# Engineering an antibody Fv against a DUF3368 protein

The target was a bacterial DUF3368 domain-containing protein.

Target (residues written without a prefix): MIIISDTSPLCYLILIDCIDILPQLYGNVIITEAVYQELQAEATPEIVKKWIKNPPNWLIIETINDLSDTELDKLDQGEKEAIILAEEIKADLVILDDKIARNIANKRGLKIIGLLGILGNAAQNNLIDLSTKITELQQTSFFISPKLLNLVRKKFNLE

Starting Fv (heavy chain H: and light chain L:, each numbered sequentially): VH: QITLKESGPTLVKPTQTLTLTCTFSGFSLDTDLIGVSWIRQPPGKALEWLASINSVGDTYNNPSLKSRLTVTKDTSKNQVVLTMTNMDPVDTATYYCARELATDNGILVADIWGQGTLVTVSS VL: DIQMTQSPSSLSTSVGDRVTITCRASQDIKFALAWYQQKPGKAPKLLIYAADNLESGVASRFSGSGSGTDFTFTISSLQPEDVATYFCQQNYDEEQTFGQGTKLEIK

Structure prediction before any mutation:
């Protein structure tokens, strides 16, 4: 299974101490050089920078040729490179949360999943308690409206 | 690429039941964290939310309209249907359907709207 | 239910001026607020979501700010094509609530 991830889903999974669900669900996860650099940026939380300093064997870092694509110019570099790499290697899944990035990826026929979908799948596989992890996530910069939270709980049968 | 279109009668008599269909393309109402909302706007007045249905089949109605509203979906046809009972001339409005999509900020937002259909309630 | 109070109800100003419209929620909605532009005879168009995020294809002169109960929509330099009615909407809970709208005109 070929899976590519953007930066922010990884950051949040590290912050709530459940990054290890990714190899359990998907095996190897691929990031681009741009995403690798963003995980090490000055503004990135120290726990995330510490984690990426010794990346696990299941995290694969790939480089790409920077291809001009005007539709992708409105995206952050990490999102742009994730979509380009996903098309180049025919990825089975791309982890994206940005609304615009998800819409472009969908239009190009890429299969996508967001942070909340990953957490839901992990809970269905008995890897985490979703209520606990959502509570931890709400203590970060991540917000989940009551409306969206109710939808997530019902979609993954977690009432 | 993503479109929604409202269809149904443009003229309804008082006390009749209005049935409107929202037909959409470019997304599916059974696979993601999404919904469809119905919103109306009386001529020259503010937008008023009527009802919503989401990908798991939950429905939400504006409580000021009580039980006049029913929303259903037919996922195989990419359709959402609004039924509104006991129509009155004050219900004359343009009726819109809109897609609700989860954002990276953890909220649902009505990001794409249909063109709307004017429904006139008159004897 | 959550009520949204929008101010002013109408505004007339000159091309190039800074325009400010406010929206107040009856309870804390965090940043779950959107702004829409509606031109006559047209469907509403999403401009801003989550209080301050600019929708794709929307001009950079439009911006939003605020959280909790008080929100502001700004046009940094009014253009002739910005004549429209503007609505805020809360997206916090299952009952969507719109502000009453602000009709923007050019003197």
């Amino acid at each position: 299974m070929i899976i590519i991830s953007d930066t922010s889903p990884l950051c949040y999974l590290i912050l709530i101490d459940c990054i290890d669900i990714l190899p359990q669900l998907y095996g190897n996860v691929i990031i681009t050089e741009a995403v690798y650099q963003e995980l090490q940026a000055e503004a990135t939380p120290e726990i995330v920078k510490k984690w990426i300093k010794n990346p696990p064997n299941w995290l694969i870092i790939e480089t790409i040729n920077d291809l001009s694509d005007t539709e992708l110019d409105k995206l952050d570099q990490g999102e742009k490179e994730a979509i380009i790499l996903a098309e180049e290697i025919k990825a089975d899944l791309v982890i994206l949360d940005d609304k615009i990035a998800r819409n472009i990826a969908n239009k190009r026929g890429l299969k996508i999943i967001g942070l909340l979908g990953i957490l839901g799948n992990a809970a269905q596989n008995n890897l985490i308690d979703l209520s606990t992890k959502i509570t931890e996530l709400q203590q970060t910069s991540f917000f989940i409206s009551p409306k969206l939270l109710n939808l997530v709980r019902k979609k993954f049968n977690l009432e | 690429q993503i479109t929604l279109k409202e269809s149904g009668p443009t003229l309804v008599k008082p006390t009749q039941t209005l049935t409107l269909t929202c037909t959409f393309s470019g997304f599916s109402l059974d696979t993601d964290l999404i919904g469809v909302s119905w919103i109306r706007q009386p001529p020259g007045k503010a937008l008023e939310w009527l009802a919503s249905i989401n990908s798991v089949g939950d429905t939400y109605n504006n409580p000021s309209l009580k039980s006049r509203l029913t929303v259903t979906k037919d996922t195989s046809k990419n359709q959402v249907v609004l039924t509104m009972t006991n129509m009155d001339p004050v219900d004359t409005a343009t009726y819109y359907c809109a897609r609700e999509l989860a954002t990276d900020n953890g909220i649902l937002v009505a990001d794409i709207w249909g063109q709307g259909t004017l429904v006139t309630v008159s004897s | 239910d959550i009520q949204m109070t929008q101010s002013p109800s109408s505004l007339s100003t000159s091309v190039g001026d800074r325009v400010t419209i406010t929206c107040r929620a009856s309870q804390d909605i965090k940043f779950a607020l959107a702004w829409y532009q509606q031109k006559p005879g047209k469907a509403p168009k999403l401009l801003i979501y989550a209080a301050d995020n600019l929708e794709s294809g929307v001009a950079s002169r439009f911006s939003g700010s605020g959280s909790g109960t008080d929100f502001t929509f700004t046009i940094s330099s009014l253009q002739p094509e910005d004549v429209a009615t503007y609505f805020c909407q809360q997206n916090y809970d299952e009952e969507q609530t719109f502000g009453q709208g602000t009709k923007l005109e050019i003197k």

All structures, and every gain, loss or tie in binding, were computed rather than measured.

## 1. H:V56F + H:R99T

H:V56, in CDR-H2, lay against L151, K154 and K155, while H:R99 only grazed N103. Against the starting design, the variant lost heavily on predicted affinity. It could not be placed reliably on the target, so no contacts explained the loss.

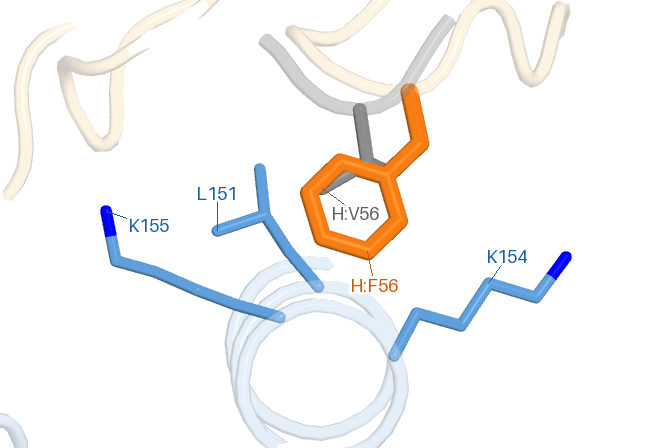
H:V56F beside L151, K154 and K155, with the old side chain gray, the new one orange and target residues blue. The close-ups each come from a single predicted structure, whose polar contacts are dashed; some don't hold up in repeat predictions, and the text doesn't count them.

## 2. L:F31H

L:F31, in CDR-L1, rested on the target loop residue F143. The replacement was predicted to boost affinity, and this design became the current lead. Histidine kept the contact with a smaller, more polar ring. Elsewhere, H:D58 and H:Y60 gained hydrogen bonds to N150, and the H:D30 backbone to K155, so the benefit may have been indirect.

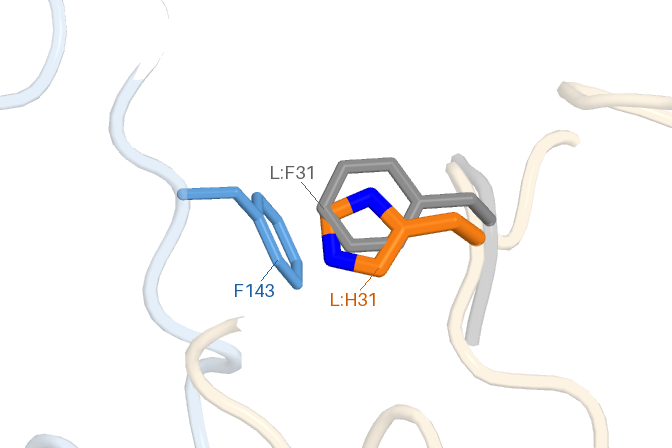
L:F31H beside F143.

## 3. H:S55F + H:V56Y

H:S55 scarcely reached L151, whereas H:V56 contacted L151, K154 and K155. The computed effect on binding was unfavorable. Tyrosine retained valine's partners, phenylalanine found no stable one, and H:L33 lost L151 and V152. The added bulk probably disturbed the fit along this helix.

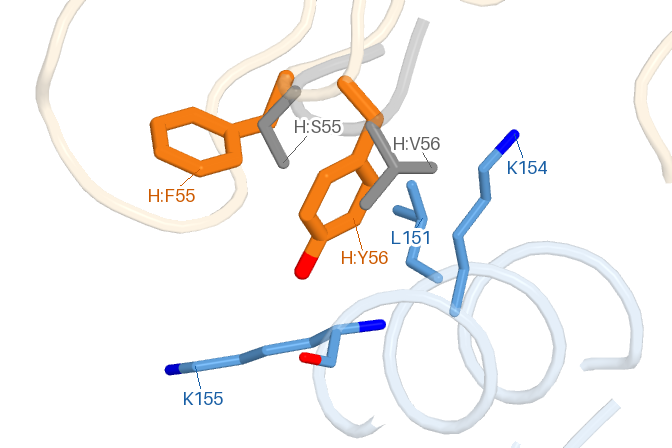
H:S55F + H:V56Y with L151, K154 and K155.

## 4. H:T103W + L:Y49Q

H:T103 brushed K99, against which the framework residue L:Y49 packed. The variant fell far behind the current lead in predicted affinity. No dependable complex emerged, leaving crowding by tryptophan and loss of the tyrosine ring as untested explanations.

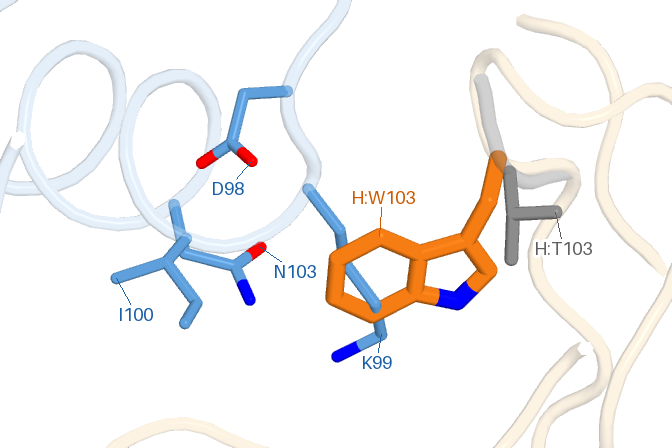
H:T103W laid onto the earlier design's pose, with D98, K99, I100 and N103.

## 5. H:N54M + H:L108Y

H:N54 touched L151, and H:L108, in CDR-H3, sat against K147 and L148. Together the replacements compromised modelled affinity. Both kept their partners and methionine added K147, but H:L33 lost V152 and L:Y92 lost P146, suggesting that the larger side chains displaced their neighbors.

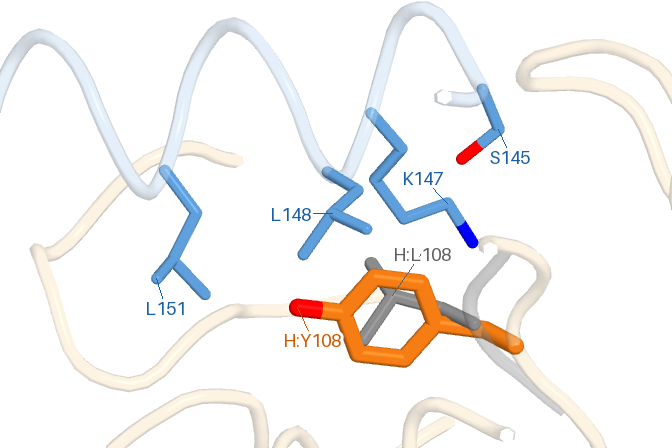
H:L108Y among S145, K147, L148 and L151.

## 6. H:D32G + H:Y60D

H:D32 grazed K155, while H:Y60 leaned on K147 and hydrogen-bonded to N150. The predicted effect was neutral, and the lead was retained. Both new residues made only marginal contact, and L:N91 lost its hydrogen bond to K147. The tyrosine's interactions were apparently dispensable in this combination.

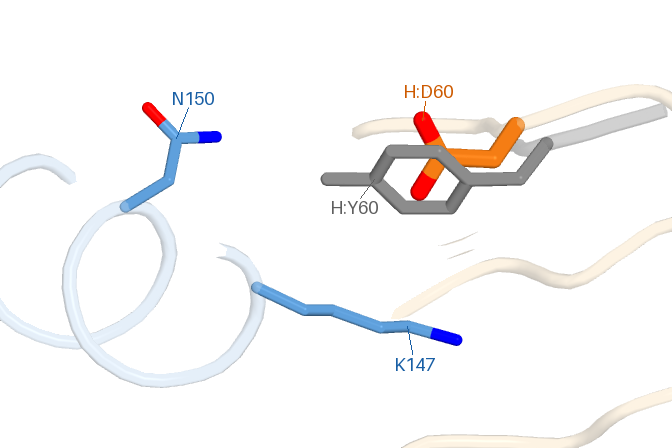
H:Y60D near K147 and N150.

## 7. L:H31I + L:S56V

L:H31 contacted F143, and L:S56 contacted I100. The variant tied with the current lead on computed affinity and was not kept. Each new side chain held the same partner, so extra hydrophobicity seemed to add little.

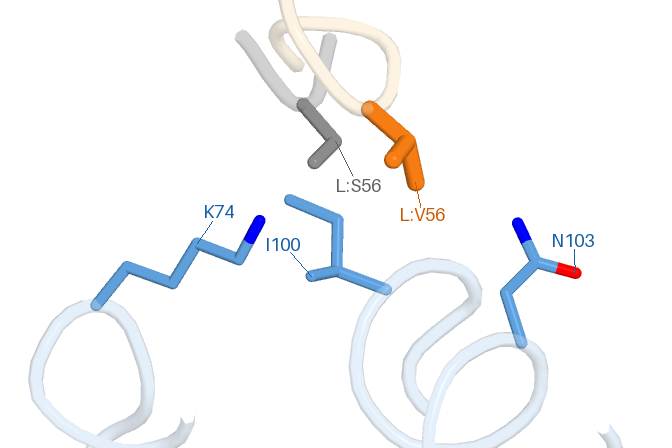
L:S56V with K74, I100 and N103.

## 8. H:N54M

H:N54, which touched L151, was now replaced alone. Methionine was predicted to leave affinity about the same, and the lead stood. It reached K147 as well as L151, while the H:D30 bond to K155 disappeared. This tolerance pointed to H:L108Y as the likelier liability in design 5.

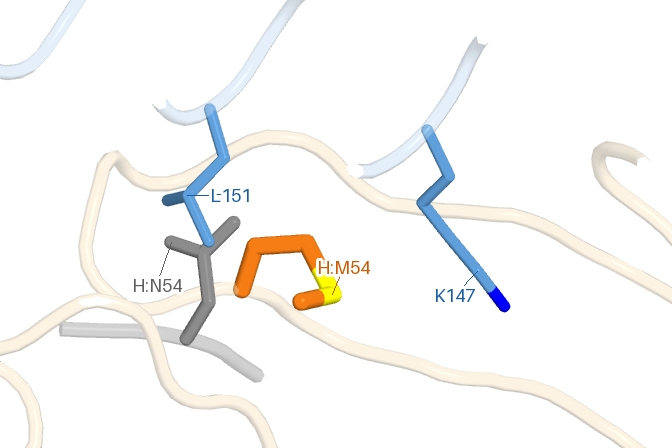
H:N54M beside K147 and L151.

## 9. H:D58Q + H:D104W

H:D58 formed a salt bridge with K154 and a hydrogen bond with N150. H:D104 lay against D97 and D98, close to the latter's like charge. The binding prediction was unfavorable. Glutamine bonded to the N150 backbone but gave up K154, and tryptophan kept only D97. The lost bridge or the bulky indole may have outweighed any relief from repulsion.

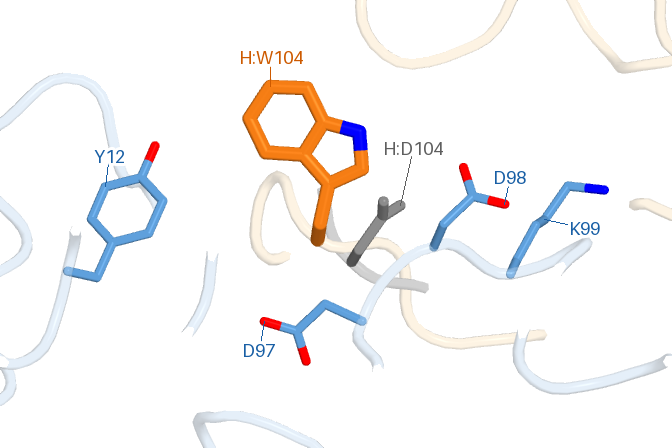
H:D104W with Y12, D97, D98 and K99.

## 10. H:D104E + L:D93R

H:D104 adjoined D97 and D98, and L:D93, in CDR-L3, rested on P146. The variant won by a wide margin on predicted affinity and became the current lead. Arginine kept the P146 contact. Glutamate remained near D98 but added a hydrogen bond to the K99 backbone, plausibly through the reach of its extra methylene. Neither replacement was tested alone.

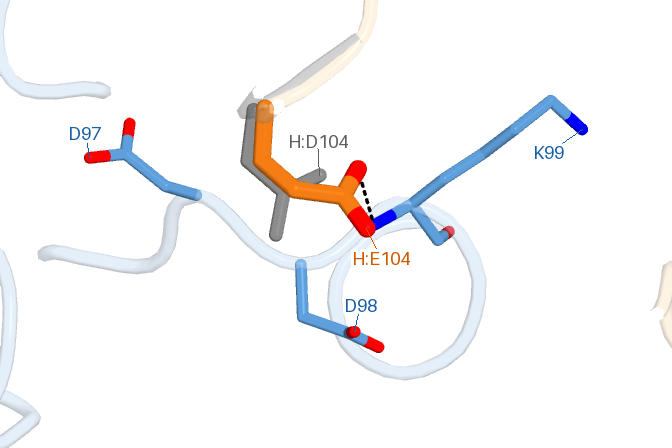
H:D104E with D97, D98 and K99.

## 11. H:L101V + L:R93D

H:L101 lay against K99, and L:R93 against P146. The pair preserved modelled affinity but was not adopted. Valine still met K99, joined by H:V109, while aspartate only skimmed K147. Unless the two effects cancelled, the arginine had probably contributed little to design 10.

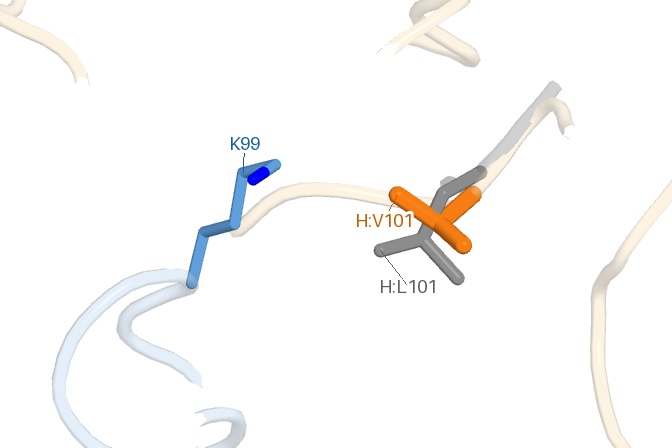
H:L101V beside K99.

## 12. L:E55M

L:E55, in CDR-L2, formed a salt bridge with K99. The computed effect of replacing it was strongly unfavorable. Methionine touched the lysine but could not pair with its charge, and H:D111 also lost its packing there. This single replacement implied that the charge pair was an important anchor.

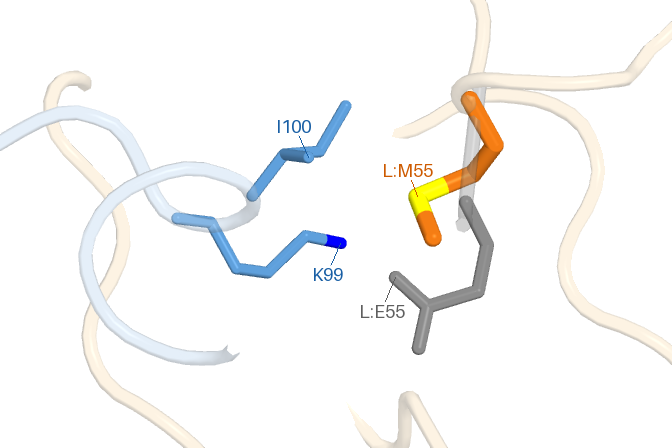
L:E55M near K99 and I100.

## 13. H:L101V + L:K30Y

H:L101 contacted K99, and L:K30 contacted F143. The variant beat the current lead on predicted affinity, and both replacements were carried forward. Each kept its partner. H:T103 and H:V109 closed onto K99, and H:D111 traded packing there for a hydrogen bond to N103. Tyrosine may have suited the aromatic F143 while the smaller valine made room around K99, but their contributions were not separated.

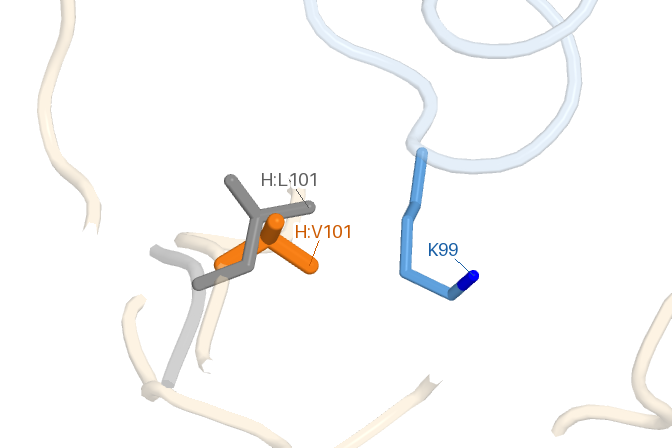
H:L101V next to K99.

## 14. H:S55F + H:N105L

H:S55 lay just within reach of L151 and K155, as H:N105 did of F143. The replacements severely compromised expected affinity. Leucine remained peripheral, whereas phenylalanine settled on L151 and K155, and H:L33 lost V152 and K155. As in design 3, aromatic bulk in CDR-H2 may have unseated CDR-H1, although the leucine could also have been costly.

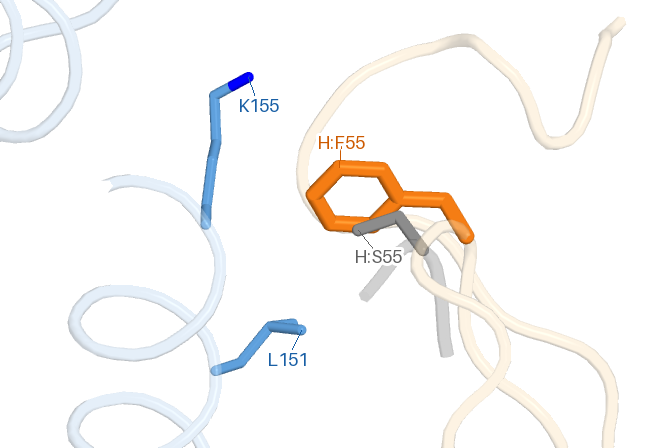
H:S55F with L151 and K155.

## 15. H:E100D + H:G106S

H:E100 formed a salt bridge with K147, and the H:G106 backbone hydrogen-bonded to S145. The predicted effect on binding was unfavorable. Serine kept a backbone bond to S145 and added contacts with F143 and I144, but aspartate made no lasting contact. It was probably too short to reach K147, and losing glycine may also have strained the loop.

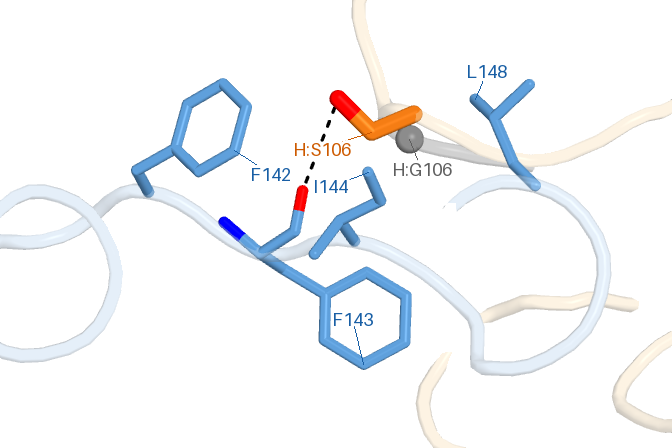
H:G106S among F142, F143, I144 and L148.

## 16. H:G35L + L:R93D

H:G35, in CDR-H1, had no stable target contact, and L:R93 now only brushed K147. The variant won on predicted affinity and took over as the current lead. Aspartate stayed peripheral, while leucine reached L151. H:T31 gained contact with I112, and H:D32 packed against I113 and formed a backbone hydrogen bond to R102, although H:D30 and H:L33 let go of K155. Leucine may have filled a gap and reseated the loop, but it was not tested alone.

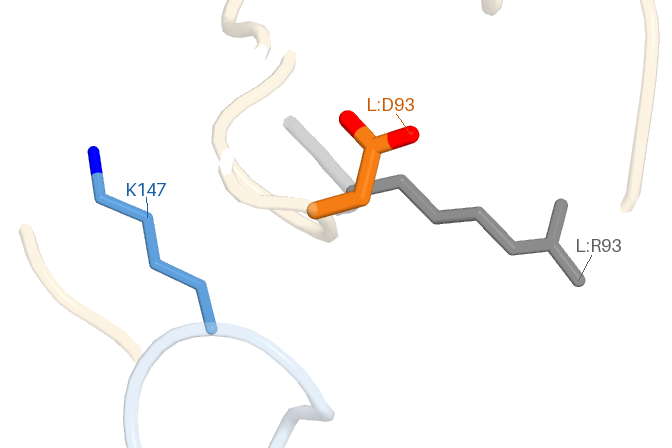
L:R93D near K147.

## The resulting Fv

Design 16 was the best overall, with a confidently modelled interface and far better predicted binding than the start. It carried H:G35L + H:L101V + H:D104E + L:K30Y + L:F31H, with L:D93 restored.

Its sequence was: VH: QITLKESGPTLVKPTQTLTLTCTFSGFSLDTDLILVSWIRQPPGKALEWLASINSVGDTYNNPSLKSRLTVTKDTSKNQVVLTMTNMDPVDTATYYCAREVATENGILVADIWGQGTLVTVSS VL: DIQMTQSPSSLSTSVGDRVTITCRASQDIYHALAWYQQKPGKAPKLLIYAADNLESGVASRFSGSGSGTDFTFTISSLQPEDVATYFCQQNYDEEQTFGQGTKLEIK

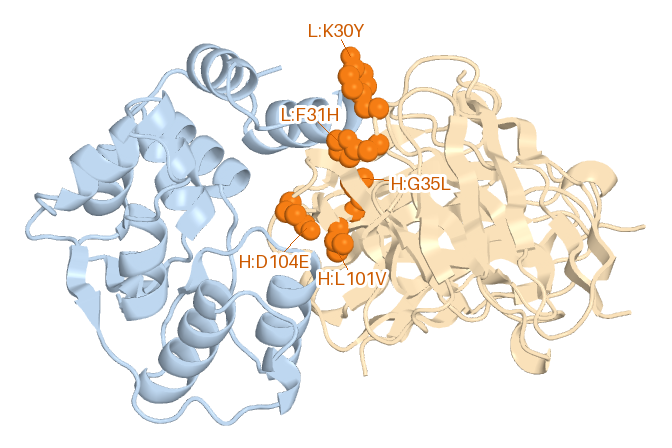
The final complex, with the target pale blue, the binder pale orange and side chains that differ from the start as orange spheres.

## What the target wants from a binder

The predictions favored acidic side chains that reached the target's basic residues: L:E55 and H:D111 at K99, H:E100 at K147, and H:D32 at R102. The evidence was clearest for L:E55. They also favored aliphatic packing against the helix bearing L148, L151 and V152, supplied by H:L33, H:L35, H:A102 and H:L108. F143 was covered by H:I107 and the rings of L:Y30, L:H31 and L:Y92, although isoleucine was tolerated in place of the histidine. H:E104 and H:G106 provided hydrogen bonds to the target backbone.

The predictions disfavored removing the charge of L:E55. They also went against combinations that shortened H:E100, neutralized H:D58, or placed large aromatics at H:55, H:56, H:103, H:104 or H:108, though those replacements were tested only in pairs. Added bulk fared better where a gap seemed available than where neighboring side chains already met the target.